# Substitutions in a nanobody against a polysaccharide deacetylase family protein

The target is a polysaccharide deacetylase family protein from Flavobacteriales, possibly a single domain of it. Its site combines a helical surface rich in aromatic side chains with neighbouring loops.

Target sequence: MKGPKSRAVWPAHIPRWFHPLLQWWWPGTQWATEASQAVHLTFDDGPHPEITPWVLDQLQAHQMTATFFVLGAAAQSHSDVIKLTIAQGHAVGGHTMNHEHGWHTDTAAYVQSAKTSMGVGHDGRSLFRPPFGKITRTQCLALLPYAQIVMWDVLSGDYAVNGNRGEEIVLRRLKRHTRPGSIVVFHDNEKCGATIKKVLPEYLLWLQQKGWTSTHLEAKVSAHD

Starting nanobody: QVQLVESGGGSVQAGGSLRLSCVASGDISSNWLLGWFRQAPGKEREGVAALEVNGRYKYYADSVKGRFTVSLDNAKNTVYLQMNSLKPEDTALYYCAAFDVLLFFESPEGLGSYWGQGTQVTVSA

In silico complex, binder last:
């Protein structure tokens, strides 16, 4: 089923038994971790001047850290939010400069946009997430020397909420699929802000009640190491 | 619409060999993955081997590398799994699967996939 503009872009959950095939198809991509008492919350499409600081406050209140995949253009406009994010112990990764779709962008242009977006975050090797989850195998191989490419196993669906009960659906799907080691996707953009403001506080409390925290991701050392 | 029919399962002693076949009917595009998965009782399903239609690259799970070979006969729309040096740990229900990579995003579980009924492989110590 296709959502308001495509609700079923990616499924809510990608089973762990499928991850090795995906990693073969897209070499070096990360879909989950082996953490036993932590999850990895991730936020795409920021920084947003109001929504991102609000997310940061929520995470700090729960003593959690997360990973933010930022659009390079937005990061250039809101560098103070990036500095705050890093100062509070979170990771920042790239999400291309302008949210480019890998299947509709030639490889050289895509790779350059991805690399540029990673330069607005941490120094050295960076985390990268493809917009829409869409990257060609050739693009993936070209980025491996520069980045840990991060996918996910739990997609909140905060971008596809309709009606008055949408946040209940998002929360139910998160609780159903979240496991230790999960990489979980939210969006700290204007479209999703109202939804995450309703969902995130209850979800963070639920994680704590399960005995779980959130930690940021780290870029793994290059294949040379 | 794609339909997949497996055959070739059975019982064999450790060290033996079996060849599984999967006949695909319907429209298989050049961007699809074809492969074999298995599930032992009480365990999660796992990928065994796969190939891309019209591609050169093949996937093998670490537990089967060097023992299993996946191949495709395009003329017969048939994917094979040659299983040599079988171990009791290879005992499982083996499924043939076909995946349209572009439709991974459209399935409820993110797999955009067609599955056969499965064929049992039992390896005795």
């Amino acid at each position: 089923m296709k959502g308001p503009k495509s609700r079923a872009v990616w499924p809510a959950h990608i089973p762990r038994w499928f991850h090795p095939l995906l990693q073969w198809w897209w070499p070096g991509t990360q879909w989950a971790t082996e953490a036993s008492q932590a999850v990895h919350l991730t936020f795409d499409d920021g920084p947003h001047p109001e929504i991102t600081p609000w997310v940061l406050d929520q995470l700090q209140a729960h003593q959690m850290t997360a990973t933010f995949f930022v659009l390079g253009a937005a990061a250039q406009s809101h560098s103070d939010v990036i500095k705050l994010t890093i100062a509070q112990g979170h990771a920042v990764g790239g999400h291309t400069m302008n949210h480019e779709h890998g299947w509709h962008t030639d490889t050289a242009a895509y790779v350059q946009s991805a690399k540029t977006s990673m330069g607005v975050g941490h120094d050295g090797r960076s985390l990268f997430r493809p917009p829409f989850g869409k990257i060609t195998r050739t693009q993936c191989l070209a980025l491996l020397p520069y980045a840990q490419i991060v996918m996910w196993d739990v997609l909140s669906g905060d971008y596809a909420v309709n009606g008055n009960r949408g946040e209940e659906i998002v929360l139910r799907r998160l609780k159903r699929h979240t496991r230790p080691g999960s990489i979980v996707v939210f969006h700290d953009n204007e479209k999703c802000g109202a939804t995450i403001k309703k969902v995130l506080p209850e979800y963070l409390l639920w994680l704590q009640q399960k005995g779980w925290t959130s930690t940021h991701l780290e870029a793994k050392v290059s294949a040379h190491d | 619409q794609v339909q997949l029919v497996e055959s070739g399962g059975g019982s064999v002693q450790a060290g033996g060999s079996l060849r599984l076949s999967c006949v695909a009917s319907g429209d298989i595009s050049s961007n699809w993955l074809l492969g074999w998965f298995r599930q032992a009782p009480g365990k999660e399903r796992e990928g065994v081997a796969a190939l891309e239609v019209n591609g050169r690259y093949k996937y093998y799970a670490d537990s089967v590398k060097g023992r299993f070979t996946v191949s495709l006969d395009n003329a017969k729309n048939t994917v094979y799994l040659q299983m040599n040096s079988l171990k009791p740990e290879d005992t499982a229900l083996y499924y043939c699967a076909a995946f349209d990579v572009l439709l991974f995003f459209e399935s409820p579980e993110g797999l955009g996939s067609y599955w056969g009924q499965g064929t049992q492989v039992t390896v005795s110590a």

Every structure and binding effect described here is computed rather than measured. Numbering is sequential along each chain, without an antibody scheme, and residues belong to the binder unless marked as the target's. Each candidate is compared with its parent, the best design so far.

Initially, framework residues F37, R45 and W115 gather around target W17, while the CDR loops cover nearby target residues including F18, W24 and W25.

## F to L at position 105, E to K at 109, G to R at 110, L to I at 111

This candidate's predicted interaction loses strength against the parent. Previously, F105 rests on target W10 and L111 on target F18, but the candidate cannot be placed reliably. Disturbed packing or added positive charge could be responsible. The parent stays.

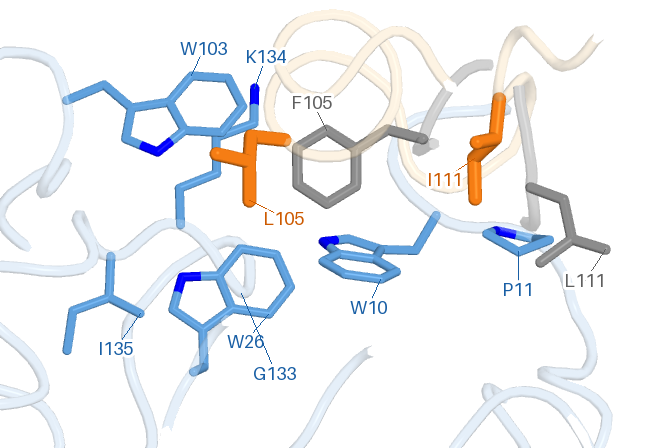
Substitutions F105L and L111I overlaid on the parent's pose, with old side chains gray, new ones orange and target residues, including W10 and P11, blue. Throughout, dashed lines are the polar contacts of just the one model drawn; only those that persist from model to model count as bonds in the text.

## E to G at position 109

With this substitution, the modelled interaction is essentially undisturbed. E109 only grazes target P11, and glycine makes no lasting contact, so the glutamate seems dispensable. Y59 also loses contact with target P20. The parent stays.

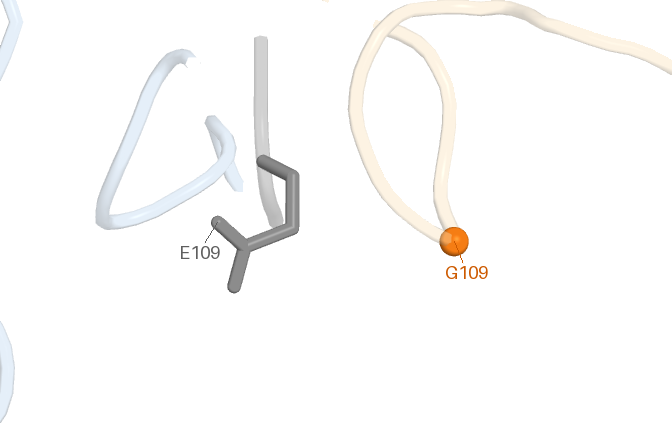
Substitution E109G, with the parent overlaid on the new pose and no target residue close enough to draw.

## Y to R at position 57, K to T at 58, S to D at 107, E to G at 109

In summary, these substitutions are a predicted improvement, and all carry forward. In CDR2, R57 lies against target W24, which tyrosine only brushed. This packing may outweigh repulsion from nearby target R137, though its contribution is not isolated. T58 retains a backbone hydrogen bond to target W24, while D107 and G109 make no persistent contact.

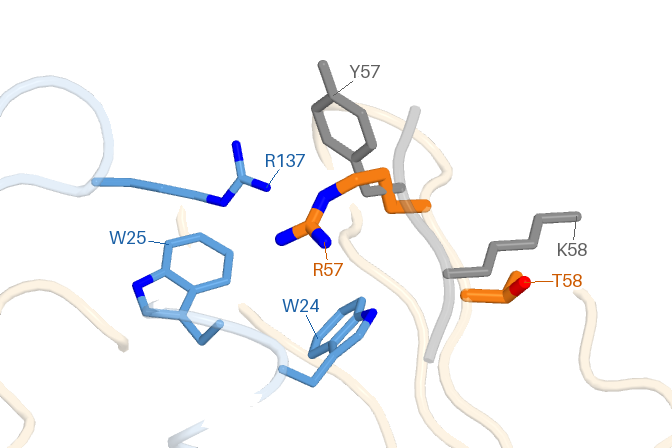
Substitutions Y57R and K58T beside target W24, W25 and R137.

## Y to N at position 59, F to G at 105

Given these substitutions, the candidate is expected to surpass the parent in binding, and replaces it. N59 keeps target W24 but releases target P20 and L21, while A50 gains contact with target W24. F105, by now against target W26 and W31, becomes a glycine that only skims the surface.

T58 also loses its hydrogen bond, so the contacts do not readily explain the gain. Glycine may let CDR3 settle more comfortably.

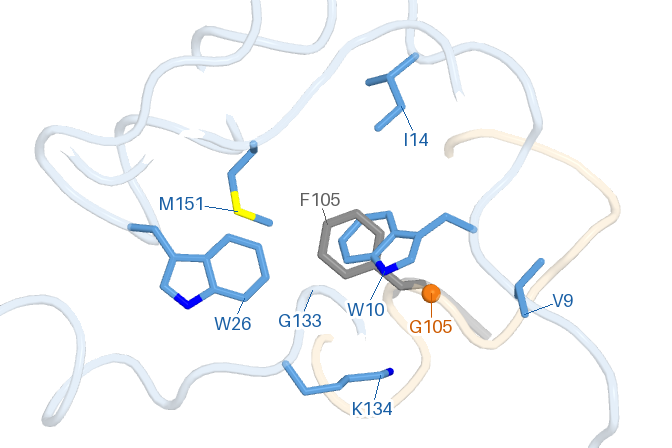
Substitution F105G among target V9, W10, W26 and K134.

## G to R at position 105, P to A at 108

This pair is worth a look because it severely impairs predicted binding. Both original CDR3 residues lightly touch target A8 and V9; the candidate has no dependable pose. Glycine permits unusual backbone angles and proline restricts them, so replacing both may reshape the loop. The parent stays.

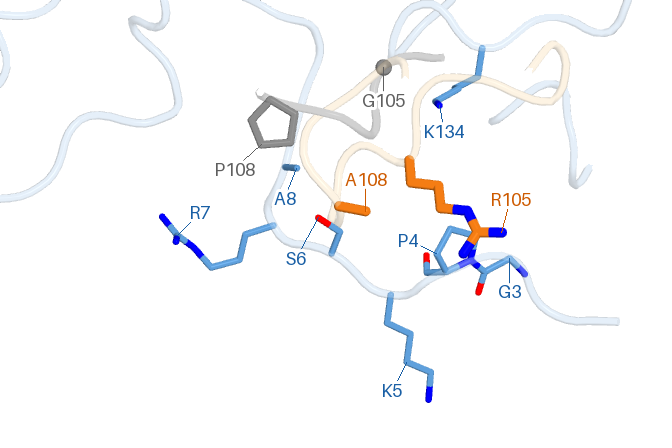
Substitutions G105R and P108A overlaid on the parent's pose, near target R7, A8 and K134.

## L to I at position 33, G to V at 105, D to S at 107, P to K at 108

For computed binding, the result is a large loss relative to the parent, which stays. L33 in CDR1 normally nestles against target L21, W24 and W25, whereas the other three make glancing contacts. No trustworthy pose emerges. Replacing G105 again accompanies a large loss, but neither candidate isolates it.

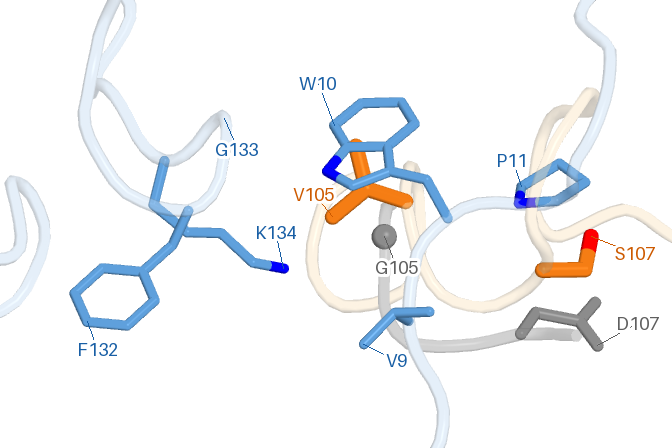
Substitutions G105V and D107S overlaid on the parent's pose, near target V9, W10 and K134.

## L to S at position 102, P to T at 108

The predicted interaction gains strength over the parent, and both substitutions carry forward. Where leucine only brushed target W103, S102 sits against it and makes a backbone hydrogen bond to target K134. T108 gives up proline's faint contacts.

The pose shifts: F104 leaves target L22 for target I14, W31 and M151, and E106 loses a salt bridge to target K134. Better burial of F104 plausibly contributes to the gain.

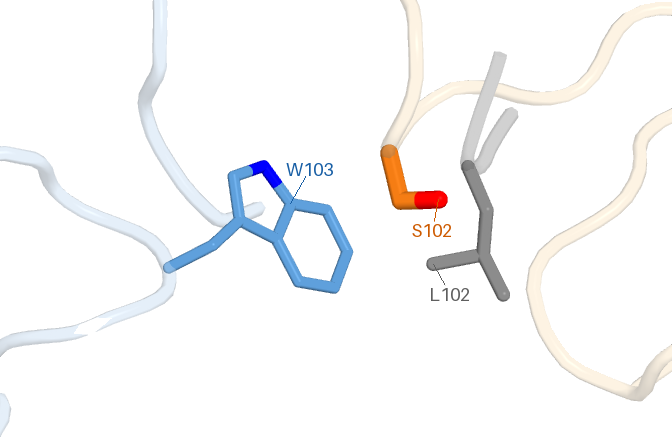
Substitution L102S beside target W103.

## F to Y at position 104

Due to this substitution, the modelled interaction is badly undermined. F104 occupies a hydrophobic pocket of target I14, W26, W31, M151 and W152. In a shifted pose, tyrosine keeps the first three but loses the others, along with a backbone hydrogen bond to target K134. The pocket probably accommodates the extra hydroxyl poorly. The parent stays.

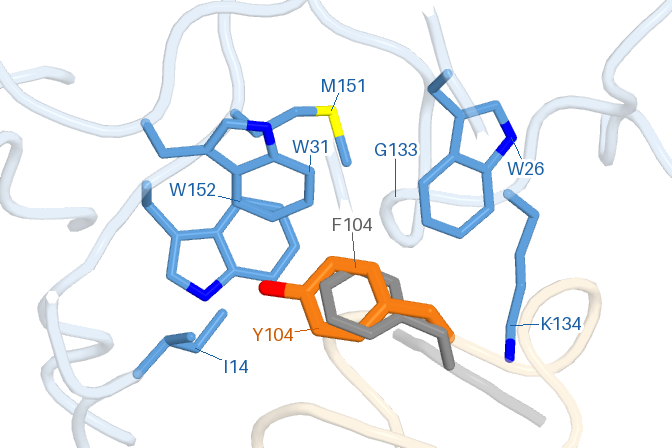
Substitution F104Y among target I14, W26, W31, M151 and W152.

## V to P at position 101

In short, this is a predicted improvement, and proline carries forward. Valine contacts target W25, W26 and W103, while proline here keeps the first two. No new contact explains the gain, but the ring may hold CDR3 in a suitable shape.

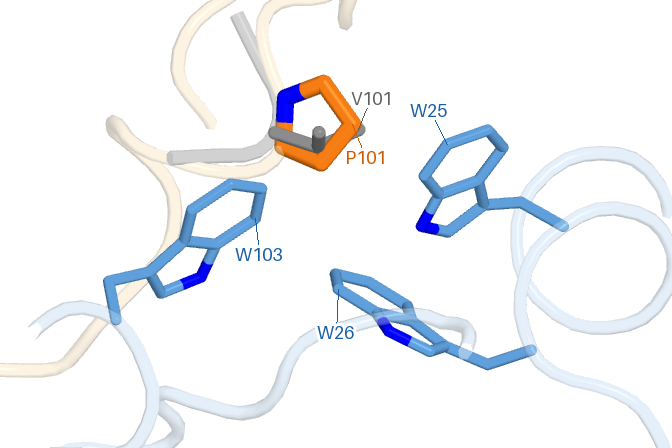
Substitution V101P beside target W25, W26 and W103.

## R to L at position 57, F to L at 104, D to N at 107, G to V at 109

Given these substitutions, the candidate is expected to fall far short of the parent in binding. It removes the pocket's phenyl ring, the arginine against target W24, and the charge of D107, which now forms a salt bridge with target K134. Its placement is uncertain, and any of these changes could matter. The parent stays.

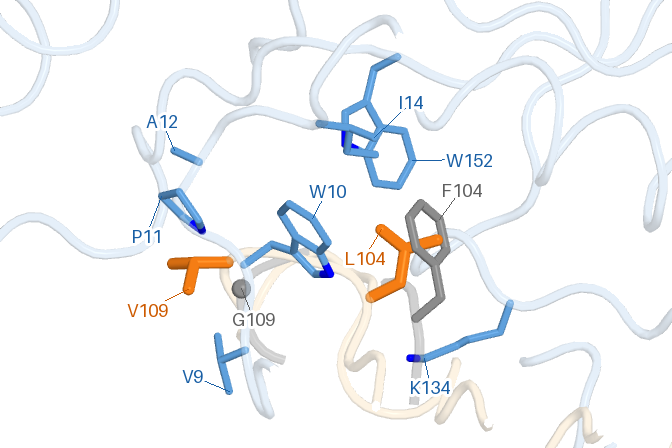
Substitutions F104L and G109V near target W10, P11, I14 and W152.

## E to D at position 106

This substitution deserves attention because it sharply weakens predicted binding. E106 now lies along target F132, W152, L155 and Y159. It hydrogen-bonds to target H187 and makes backbone hydrogen bonds with target F132 and Y159, despite the like charge of nearby target D44.

Aspartate yields no reliable pose. It has the same charge but is one methylene shorter, suggesting that reach matters. The parent stays.

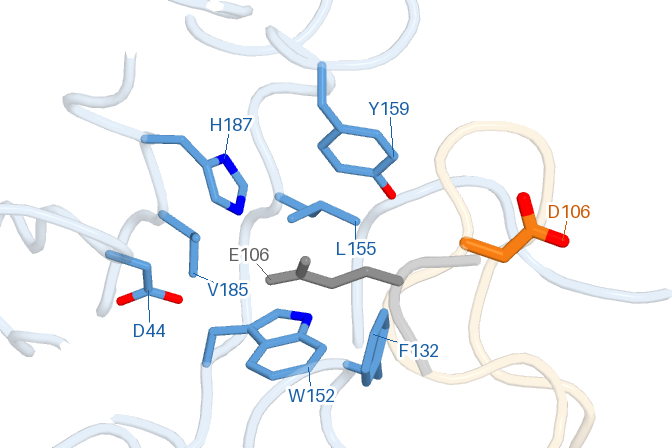
Substitution E106D among target D44, F132, Y159 and H187.

## P to Q at position 101, Y to R at 114

Computed binding shows a loss relative to the parent, which stays. Q101 touches target W26 and W103 but lacks proline's contact with target W25, which E52 also loses and F99 gains. R114 abandons tyrosine's contact with target R7. A looser loop or repulsion between the arginines could contribute.

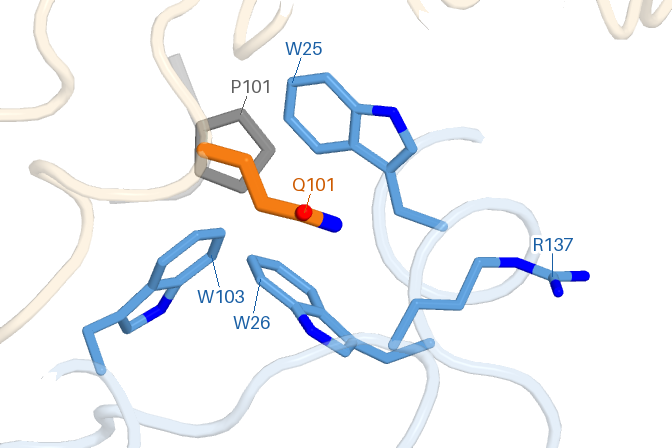
Substitution P101Q beside target W25, W26 and W103.

## N to E at position 31, L to Y at 103

The predicted interaction roughly keeps the strength of the parent, which stays. E31 turns a light touch on target W103 into packing, and Y103 makes a backbone hydrogen bond to target K134, which leucine only grazes. A50 loses target W24, perhaps offsetting these additions.

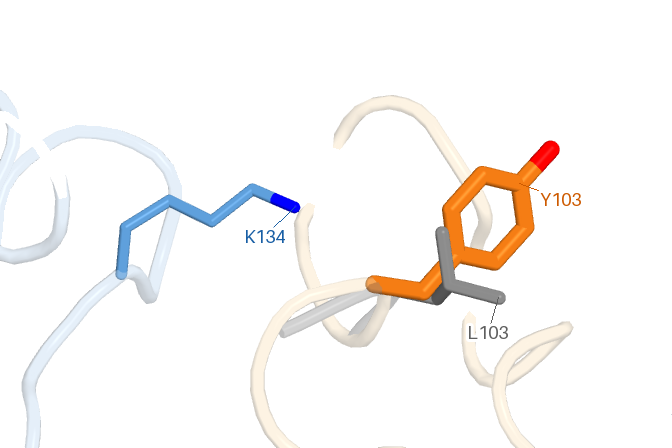
Substitution L103Y beside target K134.

## F to Y at position 104, with P101 present

Due to this substitution, the modelled interaction is again greatly undermined, and the parent stays. Tyrosine now retains most pocket contacts, losing target G133. S102 loses its hydrogen bond to target K134, while G109 gains one with target A12. These modest changes hardly explain the loss, which may reflect the cost of burying a hydroxyl.

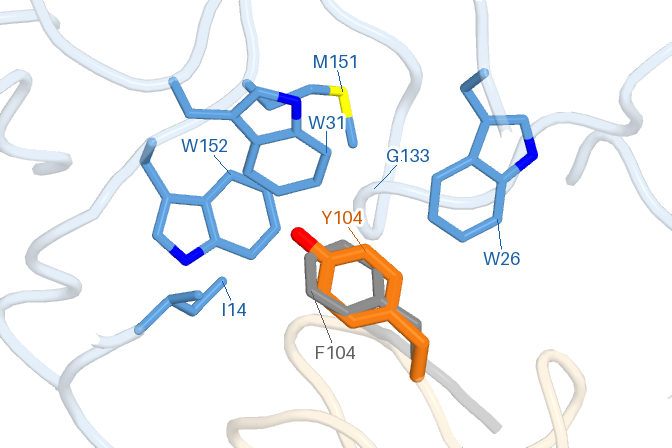
Substitution F104Y among target I14, W26, W31, G133 and W152.

## L to S at position 33, R to N at 57, F to W at 104, Y to W at 114

Overall, this is a major predicted setback, with no credible pose. Tryptophan may overfill the F104 pocket, and serine cannot reproduce leucine's hydrophobic cover of target L21, W24 and W25. The four effects cannot be separated. The parent stays.

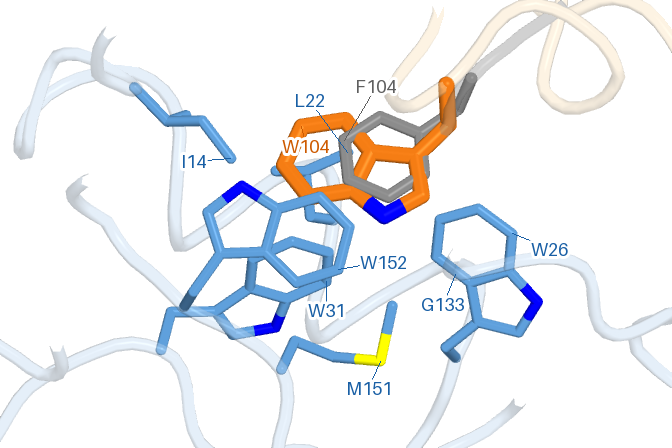
Substitution F104W overlaid on the parent's pose, among target I14, W26, W31 and W152.

## L to A at position 103

Given this substitution, the candidate is expected to bind better than the parent, and replaces it. Both side chains merely skim target K134, while F104 loses target G133 and L111 loses target W10. The contacts do not explain the gain.

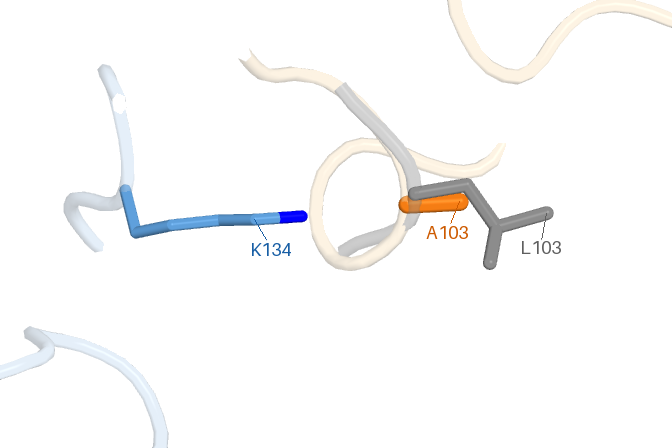
Substitution L103A beside target K134.

## The resulting design and the target's preferences

The A103 candidate is the best overall, with far better predicted binding than the start. It also carries R57, T58, N59, P101, S102, G105, D107, T108 and G109.

Final sequence: QVQLVESGGGSVQAGGSLRLSCVASGDISSNWLLGWFRQAPGKEREGVAALEVNGRRTNYADSVKGRFTVSLDNAKNTVYLQMNSLKPEDTALYYCAAFDPSAFGEDTGGLGSYWGQGTQVTVSA

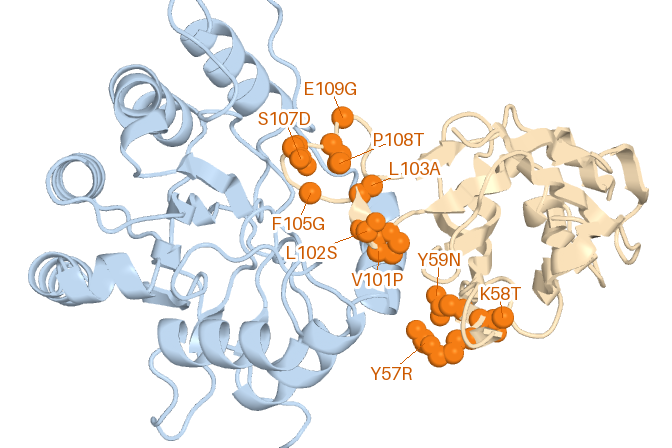
The whole final complex, with the target pale blue, the binder pale orange and side chains that differ from the start as orange spheres.

The predictions favor hydrophobic cover for the target's helical surface: F37, F99, L111 and W115 around target F18, and L33 against target L21, W24 and W25. R57 and N59 also meet target W24, although neither is tested alone.

The clearest preferences lie in CDR3: phenylalanine at 104 for the hydrophobic pocket, glutamate at 106 to reach target H187, proline at 101 against target W25 and W26, and alanine over leucine at 103. Support for flexible G105, small S102 and acidic D107 near target K134 comes only from combined substitutions.

The predictions argue against adding a hydroxyl at 104 or shortening the acid at 106. Less directly, they disfavor leucine or tryptophan at 104 and replacing L33 or G105.